# Redesigning a minibinder against prefoldin subunit 4

The target was prefoldin subunit 4 from Osteoglossocephalai, a group of bony fishes. The binding site lay mainly along its helices, where hydrophobic side chains mingled with polar and charged ones.

Target sequence: MAATMKGPVAVEDVNVTFEDQQKINKFARNTSRMTELKNEIEAKKKTLQNLQDASDDLMMFDDDSLLIPYQIGDVFISHTQEETQEMLEAAKETLEQEVKGLEDRVSAIQQLLGDLKVQLYAKFGNNINLEADES

Starting binder, 80 residues with two helices: SSSSPSPSDIMIMIIIIILIAILIRVIRRGLEILEKLEEELEDDGGDEEIKRKIRIIRRKIKAFEKNIKALKEELEELAS

Computed backbone of the complex, before any changes:
């Protein structure tokens, strides 16, 4: 939770209303949600990288004339390579679309948190801490 | 019970399984080629071209083994 109320008891003019508590809770929930989304983005990017690495190494092996004279022409291997490339491209496209959707949601949450930060600091000033160490 | 994989997760798991199967078959073929090259090296010891081919194929097999390990780890994460 990145949203906390500091507790100087001498702040007599600051009342936390129900609406204020809702904004503080909304800030905390969305901060946690943003972290979850960023973790999900990194996991999907790792999967993309592993698929690309395997594909690149297979293409390098397939294009390397070193092994062509020894006949890697198993019909099953050649047939699966074409089908695998089609499935791989579909999987990569799906992952890229999912990452973009998650990135758009992170961006929307960042804007919401910025708006809430302005509102809460305007009312509570030094009595609230909304700053996270990481972005 | 446990959360089920999404349709996109299932598609990705299928391609990972297919890639692993292909990598294993290519490794087996590479090992067969290595065996033949090593026999040729015993018959014509000191042939530097044969030695170079052996080194290249061993390096590629190691790269494929690394890819298989990474793909198996991804498969386990998707299945959990």
């Amino acid at each position: 939770m990145a949203a906390t109320m500091k507790g100087p008891v001498a702040v007599e003019d600051v009342n936390v209303t129900f609406e204020d508590q809702q904004k503080i809770n909304k800030f905390a929930r969305n901060t946690s949600r943003m972290t979850e989304l960023k973790n999900e983005i990194e996991a999907k990017k790792k999967t993309l990288q592993n698929l690309q690495d395997a594909s690149d190494d297979l293409m390098m092996f397939d294009d390397d004339s070193l092994l062509i004279p020894y006949q890697i022409g198993d019909v099953f291997i050649s047939h699966t390579q074409e089908e695998t490339q089609e499935m791989l491209e579909a999987a990569k496209e799906t992952l890229e679309q999912e990452v973009k959707g998650l990135e758009d949601r992170v961006s929307a949450i960042q804007q919401l948190l910025g708006d809430l930060k302005v509102q809460l600091y305007a009312k509570f000033g030094n009595n609230i801490n909304l700053e996270a160490d990481e972005s | 019970s446990s959360s089920s994989p999404s349709p996109s997760d299932i598609m990705i798991m299928i391609i990972i399984i297919i890639l692993i199967a292909i990598l294993i078959r290519v490794i087996r073929r590479g090992l067969e080629i290595l065996e033949k090259l090593e026999e040729e090296l015993e018959d014509d010891g000191g042939d530097e071209e044969i030695k170079r081919k052996i080194r290249i194929i061993r390096r590629k097999i190691k790269a494929f083994e690394k890819n298989i390990k990474a793909l198996k780890e991804e498969l386990e994460e998707l299945a959990s």

All structures and binding outcomes here were computed, not measured. Each variant was built from and compared with the baseline, the best design up to that point.

## K60Y

Binder Lys60, in helix 2, formed a salt bridge with Asp64 in a target loop. In short, K60Y was predicted to make binding far worse, and it was discarded. No reliable bound structure emerged, so loss of the charge pair was only a possible explanation.

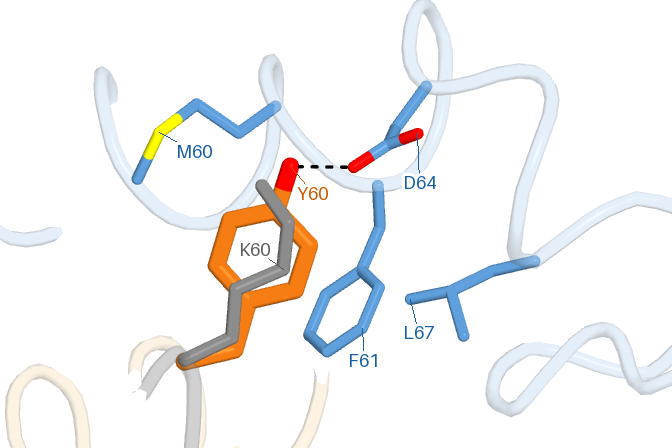
K60Y near target Met60, Phe61, Asp64 and Leu67, with the old side chain gray, the new one orange and target residues blue. In every panel, a dashed line is a polar contact in that particular model; a bond that most other predictions lack is treated as absent in the text.

## I15V

Binder Ile15, in helix 1, lay against target Thr84, Met87 and Leu88. Relative to the baseline, I15V gave a better predicted binder and was kept. Valine retained Met87 and Leu88 and reached Ala91, while neighboring binder residues lost contact with target Thr80 and Thr84. The smaller hydrophobic group may have let the helix settle differently.

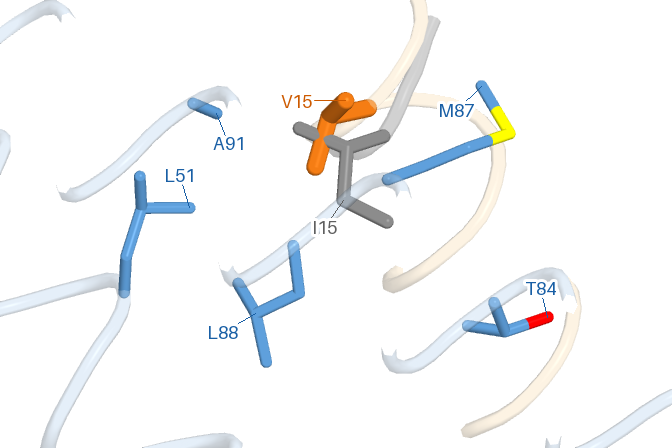
I15V beside target Thr84, Met87, Leu88 and Ala91.

## I57V

Binder Ile57, in helix 2, had no persistent target contact in this baseline. I57V was expected to make no difference to binding and was not kept. Valine also stayed clear, suggesting that the missing methyl group had contributed little.

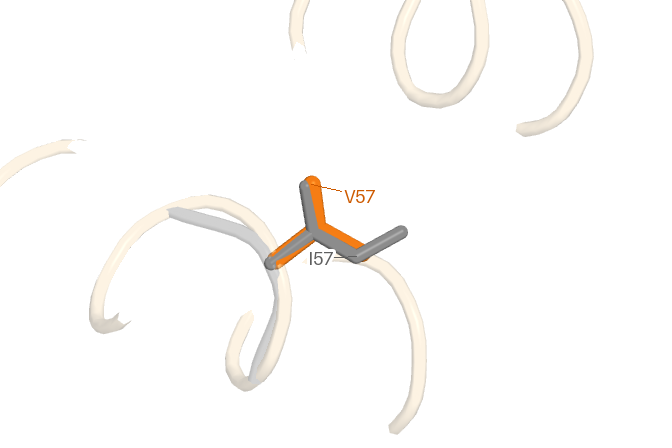
I57V, with the old binder superimposed on the new pose and no target residue near enough to draw.

## D43E/I56K/K60Y

Binder Asp43 made no lasting target contact, Ile56 grazed target Leu66, and Lys60 now hydrogen-bonded to the backbone of target Met60. This variant's computed affinity improved, and it became the baseline.

Glu43 remained away from the target, while Lys56 formed a salt bridge with target Asp64. Tyr60 kept the backbone bond, hydrogen-bonded to Asp64, and packed against target Met60, Phe61, Asp64 and Leu66. Lys56 may have supplied the charge while tyrosine covered the hydrophobic surface. No single change could be credited, and Val15 also distinguished this background from the earlier K60Y variant.

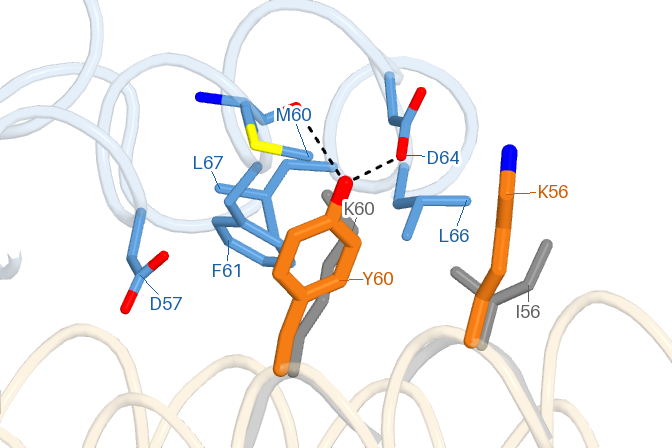
I56K and K60Y among target Met60, Phe61, Asp64 and Leu66.

## F64N

Binder Phe64, in helix 2, rested on target Asp57, Leu58 and Phe61. F64N was predicted to reduce affinity sharply and was rejected. The model found no dependable pose, plausibly because a small polar amide could not replace a ring on this largely hydrophobic patch.

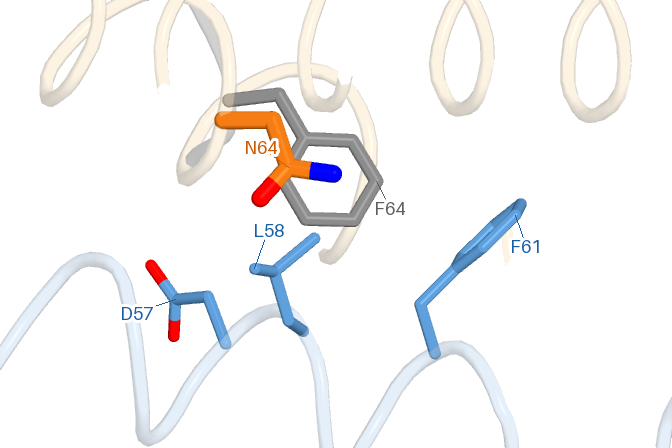
F64N near target Asp57, Leu58 and Phe61.

## Y60F

Binder Tyr60 combined packing with hydrogen bonds to target Met60 and Asp64. For Y60F, the short answer was no predicted change in binding, so tyrosine stayed. Phenylalanine lost those bonds but still covered target Met60 and Phe61, suggesting that the ring mattered more than its hydroxyl.

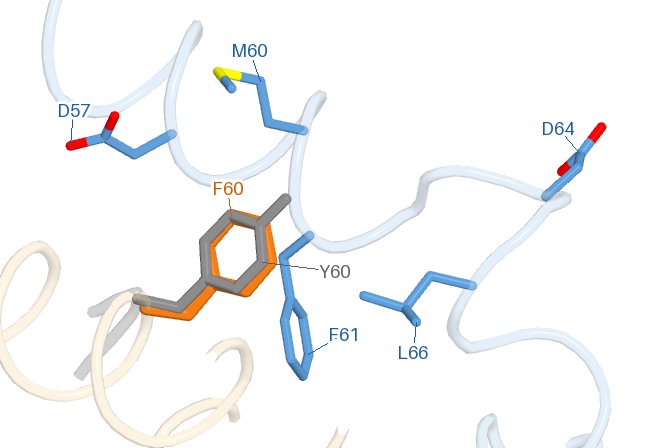
Y60F beside target Met60, Phe61, Asp64 and Leu66.

## L37W

Binder Leu37, in helix 1, touched target Tyr70. Compared with the baseline, L37W made a much poorer predicted binder and was dropped. Tryptophan found no stable contact and the pose shifted, separating binder Ile33 from Tyr70 and breaking binder Tyr60's hydrogen bond to target Asp64. The indole was probably too bulky.

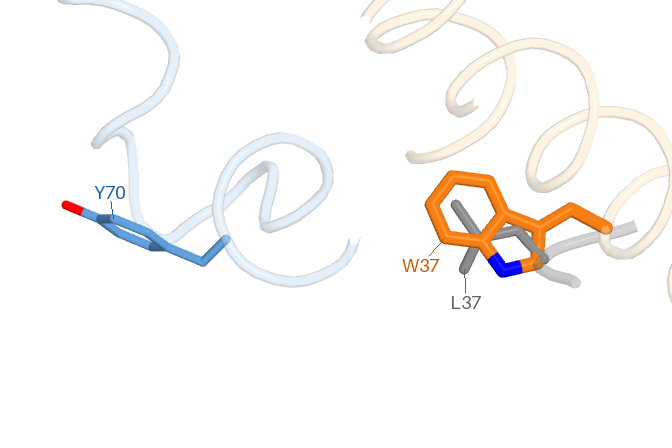
L37W near target Tyr70.

## E74S

Binder Glu74, in helix 2, packed against target Lys46 and Thr47 and hydrogen-bonded to Thr47 and Asn50. E74S was predicted to improve binding and was carried forward. Serine preserved both hydrogen bonds. Elsewhere, binder Ile12 reached target Ala91, binder Val26 met target Ile77, and binder Arg29 bonded to the backbone of target Tyr70. A shorter polar side chain may have allowed better seating overall.

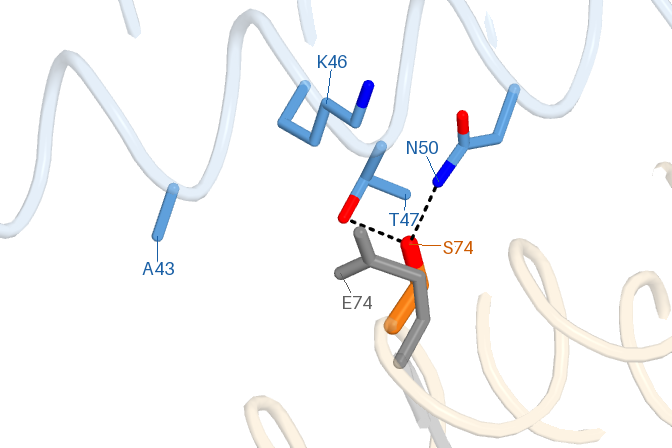
E74S beside target Lys46, Thr47 and Asn50.

## V26A/Y60H/S74D

Binder Val26 contacted target Leu58, Phe61 and Ile77, Tyr60 covered the target's Met60 and Phe61 region, and Ser74 bonded to target Thr47 and Asn50. Computed affinity was on par with the baseline, which was retained.

Ala26 only brushed the target, but His60 preserved ring packing and the bond to target Asp64, and Asp74 kept serine's partners. New contacts from binder Leu19 to target Leu51 and Ala54 may have offset the losses.

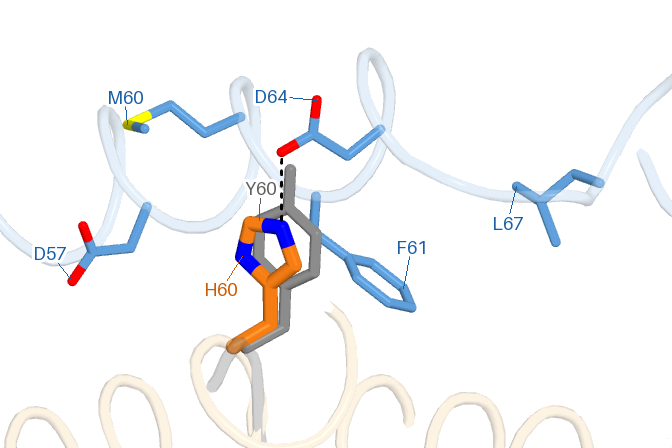
Y60H beside target Met60, Phe61 and Asp64.

## I12L

Binder Ile12, in helix 1, lay against target Ala91 and Leu95. The prediction classed I12L as affinity-neutral, and it was not adopted. Leucine kept Leu95 and exchanged Ala91 for target Thr47, apparently an even trade between similarly hydrophobic side chains.

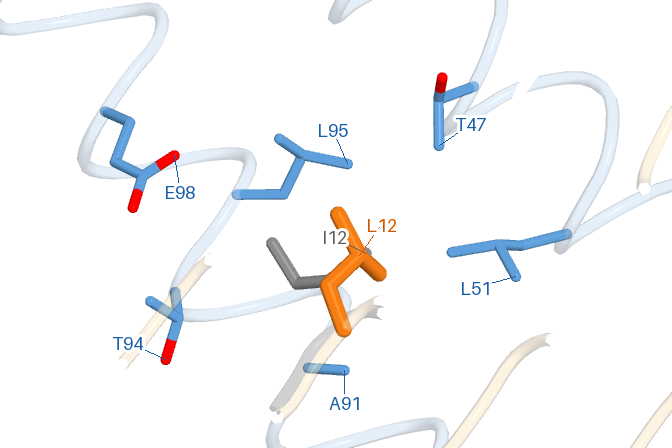
I12L among target Thr47, Ala91 and Leu95.

## R25K/E40Q/E49V

Binder Arg25 leaned on target Phe76, while Glu40 and Glu49 skimmed target Tyr70 and Leu66, respectively. In brief, predicted binding was unchanged, and the baseline stood. Lys25 and Val49 made no sustained contact, and Gln40 remained marginal, suggesting that these positions were peripheral.

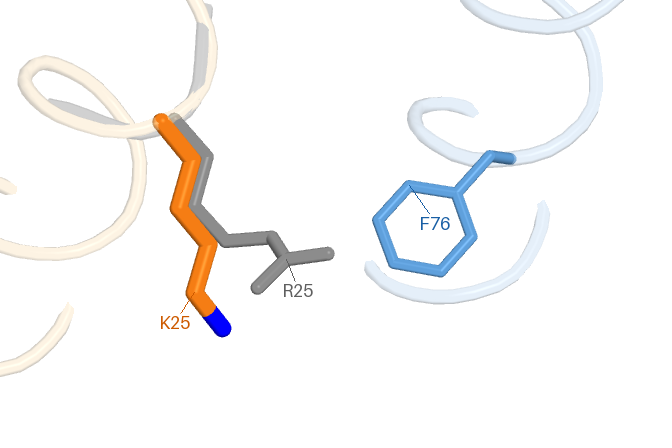
R25K near target Phe76.

## F64P

Binder Phe64 still covered target Asp57, Leu58 and Phe61. Against the baseline, F64P produced a poorer predicted binder and was rejected. Proline only grazed Asp57, and binder Val26 and Leu37 also lost contacts. Removing the aromatic ring probably hurt, and proline can distort a helix. The contacts did not explain why asparagine had fared worse still.

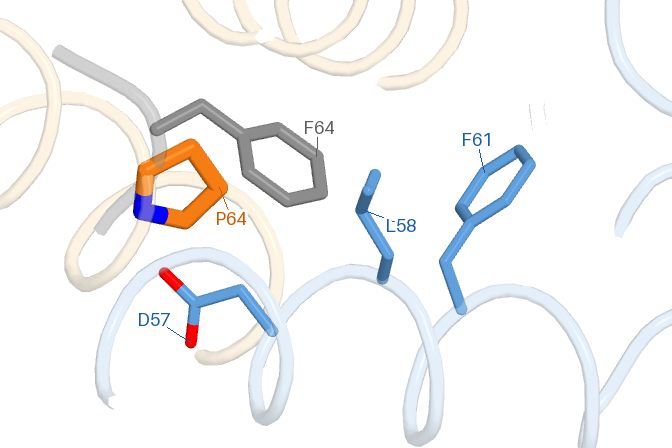
F64P near target Asp57, Leu58 and Phe61.

## I12V/I22M/I57Q

Binder Ile12 touched target Ala91 and Leu95, Ile22 touched target Leu58 and Thr80, and Ile57 now reached target Leu67. Together these changes were expected to impair binding, and they were discarded.

Val12 kept its partners, but Met22 moved to target Thr84 and Gln57 lost contact. Binder Val26 also left target Leu58 and Ile77. Weaker hydrophobic packing was a plausible cause, although no change was isolated.

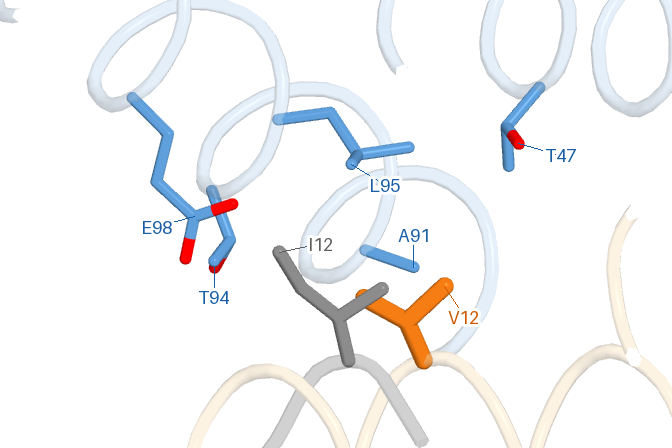
I12V beside target Ala91 and Leu95.

## A63R

Binder Ala63, in helix 2, was just within reach of target Asp57. The A63R variant's computed affinity matched the baseline, so alanine stayed. Arginine formed a salt bridge with Asp57, but binder Ile18 and Ile22 lost target Thr84 and Thr80. Those losses, or the cost of stripping water from the charges, may have canceled any gain.

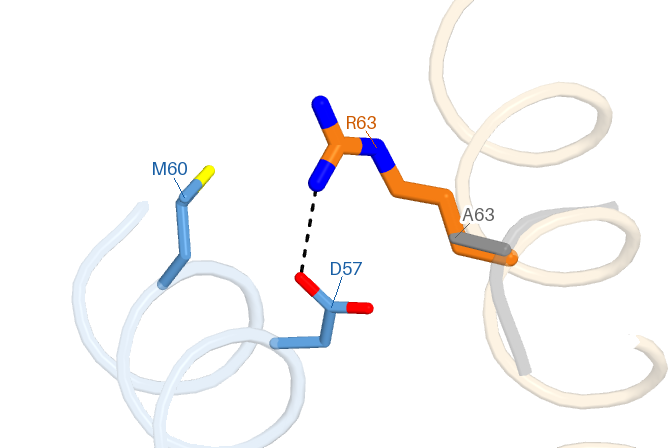
A63R near target Asp57 and Met60.

## D9T/A63R/S74D

Binder Asp9 paired with target Lys44 but lay near the like charge of target Glu98. Ala63 grazed target Asp57, and Ser74 bonded to target Thr47 and Asn50. This variant was predicted to be affinity-neutral and was set aside.

Thr9 gave up both the attraction and the repulsion, which may have balanced. Arg63 again paired with target Asp57, and Asp74 preserved serine's hydrogen bonds.

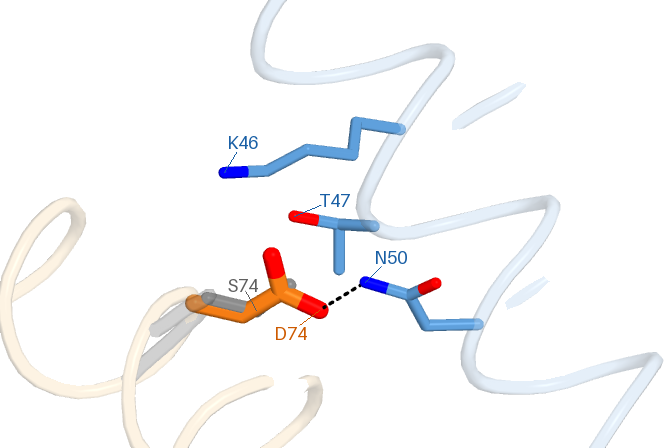
S74D beside target Lys46, Thr47 and Asn50.

## K53E/Y60K/S74Q

Binder Lys53 lay on target Leu66, Tyr60 spanned target Met60, Phe61, Asp64 and Leu67, and Ser74 bonded to target Thr47 and Asn50. The prediction was much worse binding, and the variant was dropped.

Glu53 lost contact, Lys60 touched only target Phe61, and Gln74 bonded to Thr47 but no longer to Asn50. Several helix 1 contacts also disappeared. Losing the ring at 60 and lengthening residue 74 could both have contributed.

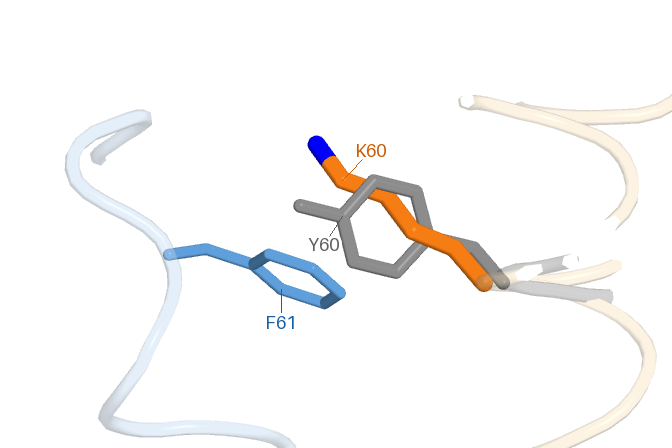
Y60K near target Phe61, with the old binder superimposed on the new pose.

## F64H/A70Y/E77M

In helix 2, binder Phe64 covered target Asp57, Leu58 and Phe61, Ala70 met target Asn50, and Glu77 touched target Ala43. The changes made a poorer predicted binder than the baseline and were not kept.

Tyr70 and Met77 in the binder retained the old contacts, whereas His64 lost target Phe61. The smaller, more polar ring was a likely cause, consistent with the other replacements of Phe64, but it was not tested alone.

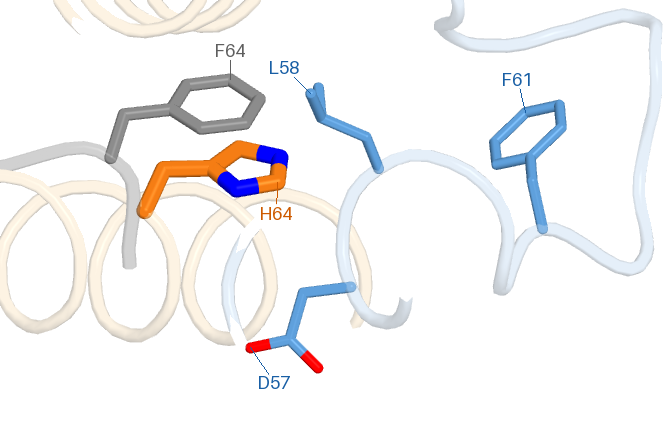
F64H near target Asp57, Leu58 and Phe61.

## V26L

Binder Val26, in helix 1, sat against target Leu58, Phe61 and Ile77. V26L was expected to leave binding unchanged and was not adopted. Leucine kept the same partners, although binder Phe64 lost Leu58. The patch seemed to accommodate extra bulk without rewarding it.

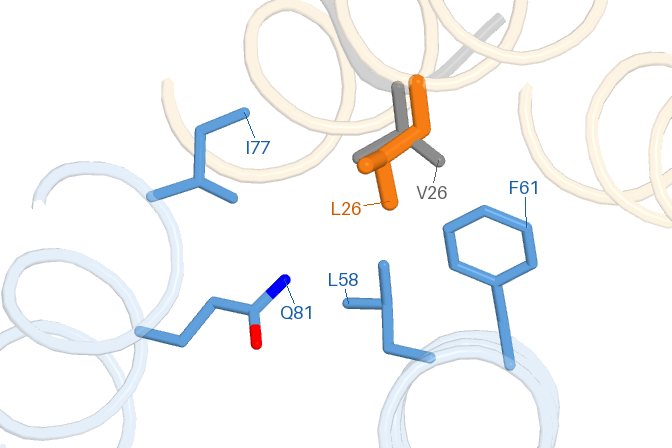
V26L among target Leu58, Phe61 and Ile77.

## E49D

Binder Glu49, in helix 2, only skimmed target Leu66. The E49D variant's computed affinity was level with the baseline, which stayed in place. Aspartate made no lasting contact and binder Lys53 slipped off Leu66, suggesting that this edge contributed little.

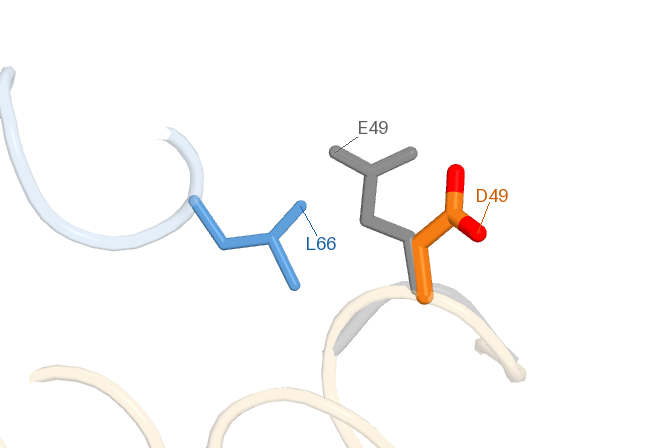
E49D near target Leu66.

## What the target wants from a binder

The best design carried I15V, D43E, I56K, K60Y and E74S. It had a confidently modeled interface and was predicted to bind far better than the starting binder.

Final sequence: SSSSPSPSDIMIMIVIIILIAILIRVIRRGLEILEKLEEELEEDGGDEEIKRKIRKIRRYIKAFEKNIKALKESLEELAS

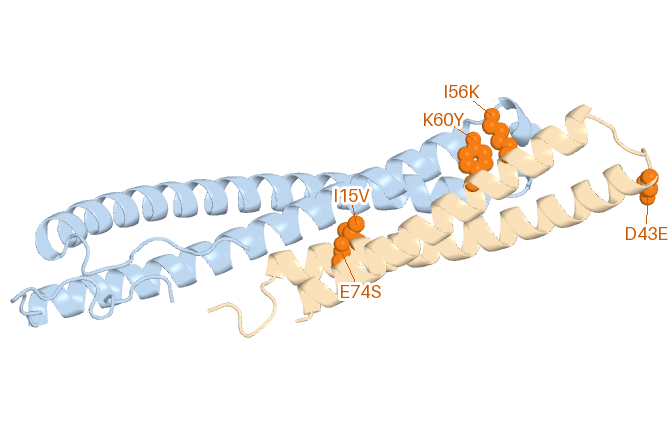
The final complex, with the target pale blue, the binder pale orange and side chains that differ from the start as orange spheres.

The predictions favored aromatic packing around target Leu58, Met60 and Phe61. Binder position 64 needed phenylalanine among the residues tried. Position 60 accepted tyrosine or phenylalanine, and histidine in one combination, with Lys56 alongside to pair with target Asp64. Tyrosine had fared badly in the starting background, so this preference depended on context.

Along helix 1, the predictions favored modest aliphatic side chains: valine at 15 against target Met87, Leu88 and Ala91, leucine at 37 against target Tyr70, and isoleucine or leucine at 12. Position 26 accepted valine or leucine, and the isoleucines at 22 and, in helix 2, at 57 were tentatively worth preserving. Position 74 suited a short polar group that could hydrogen-bond to target Thr47 and Asn50.

The changes to avoid, by these predictions, were polar residues or proline at 64, tryptophan at 37, and the combination K53E/Y60K/S74Q. An added salt bridge from position 63 and adjustments at the edge of the interface brought no predicted gain.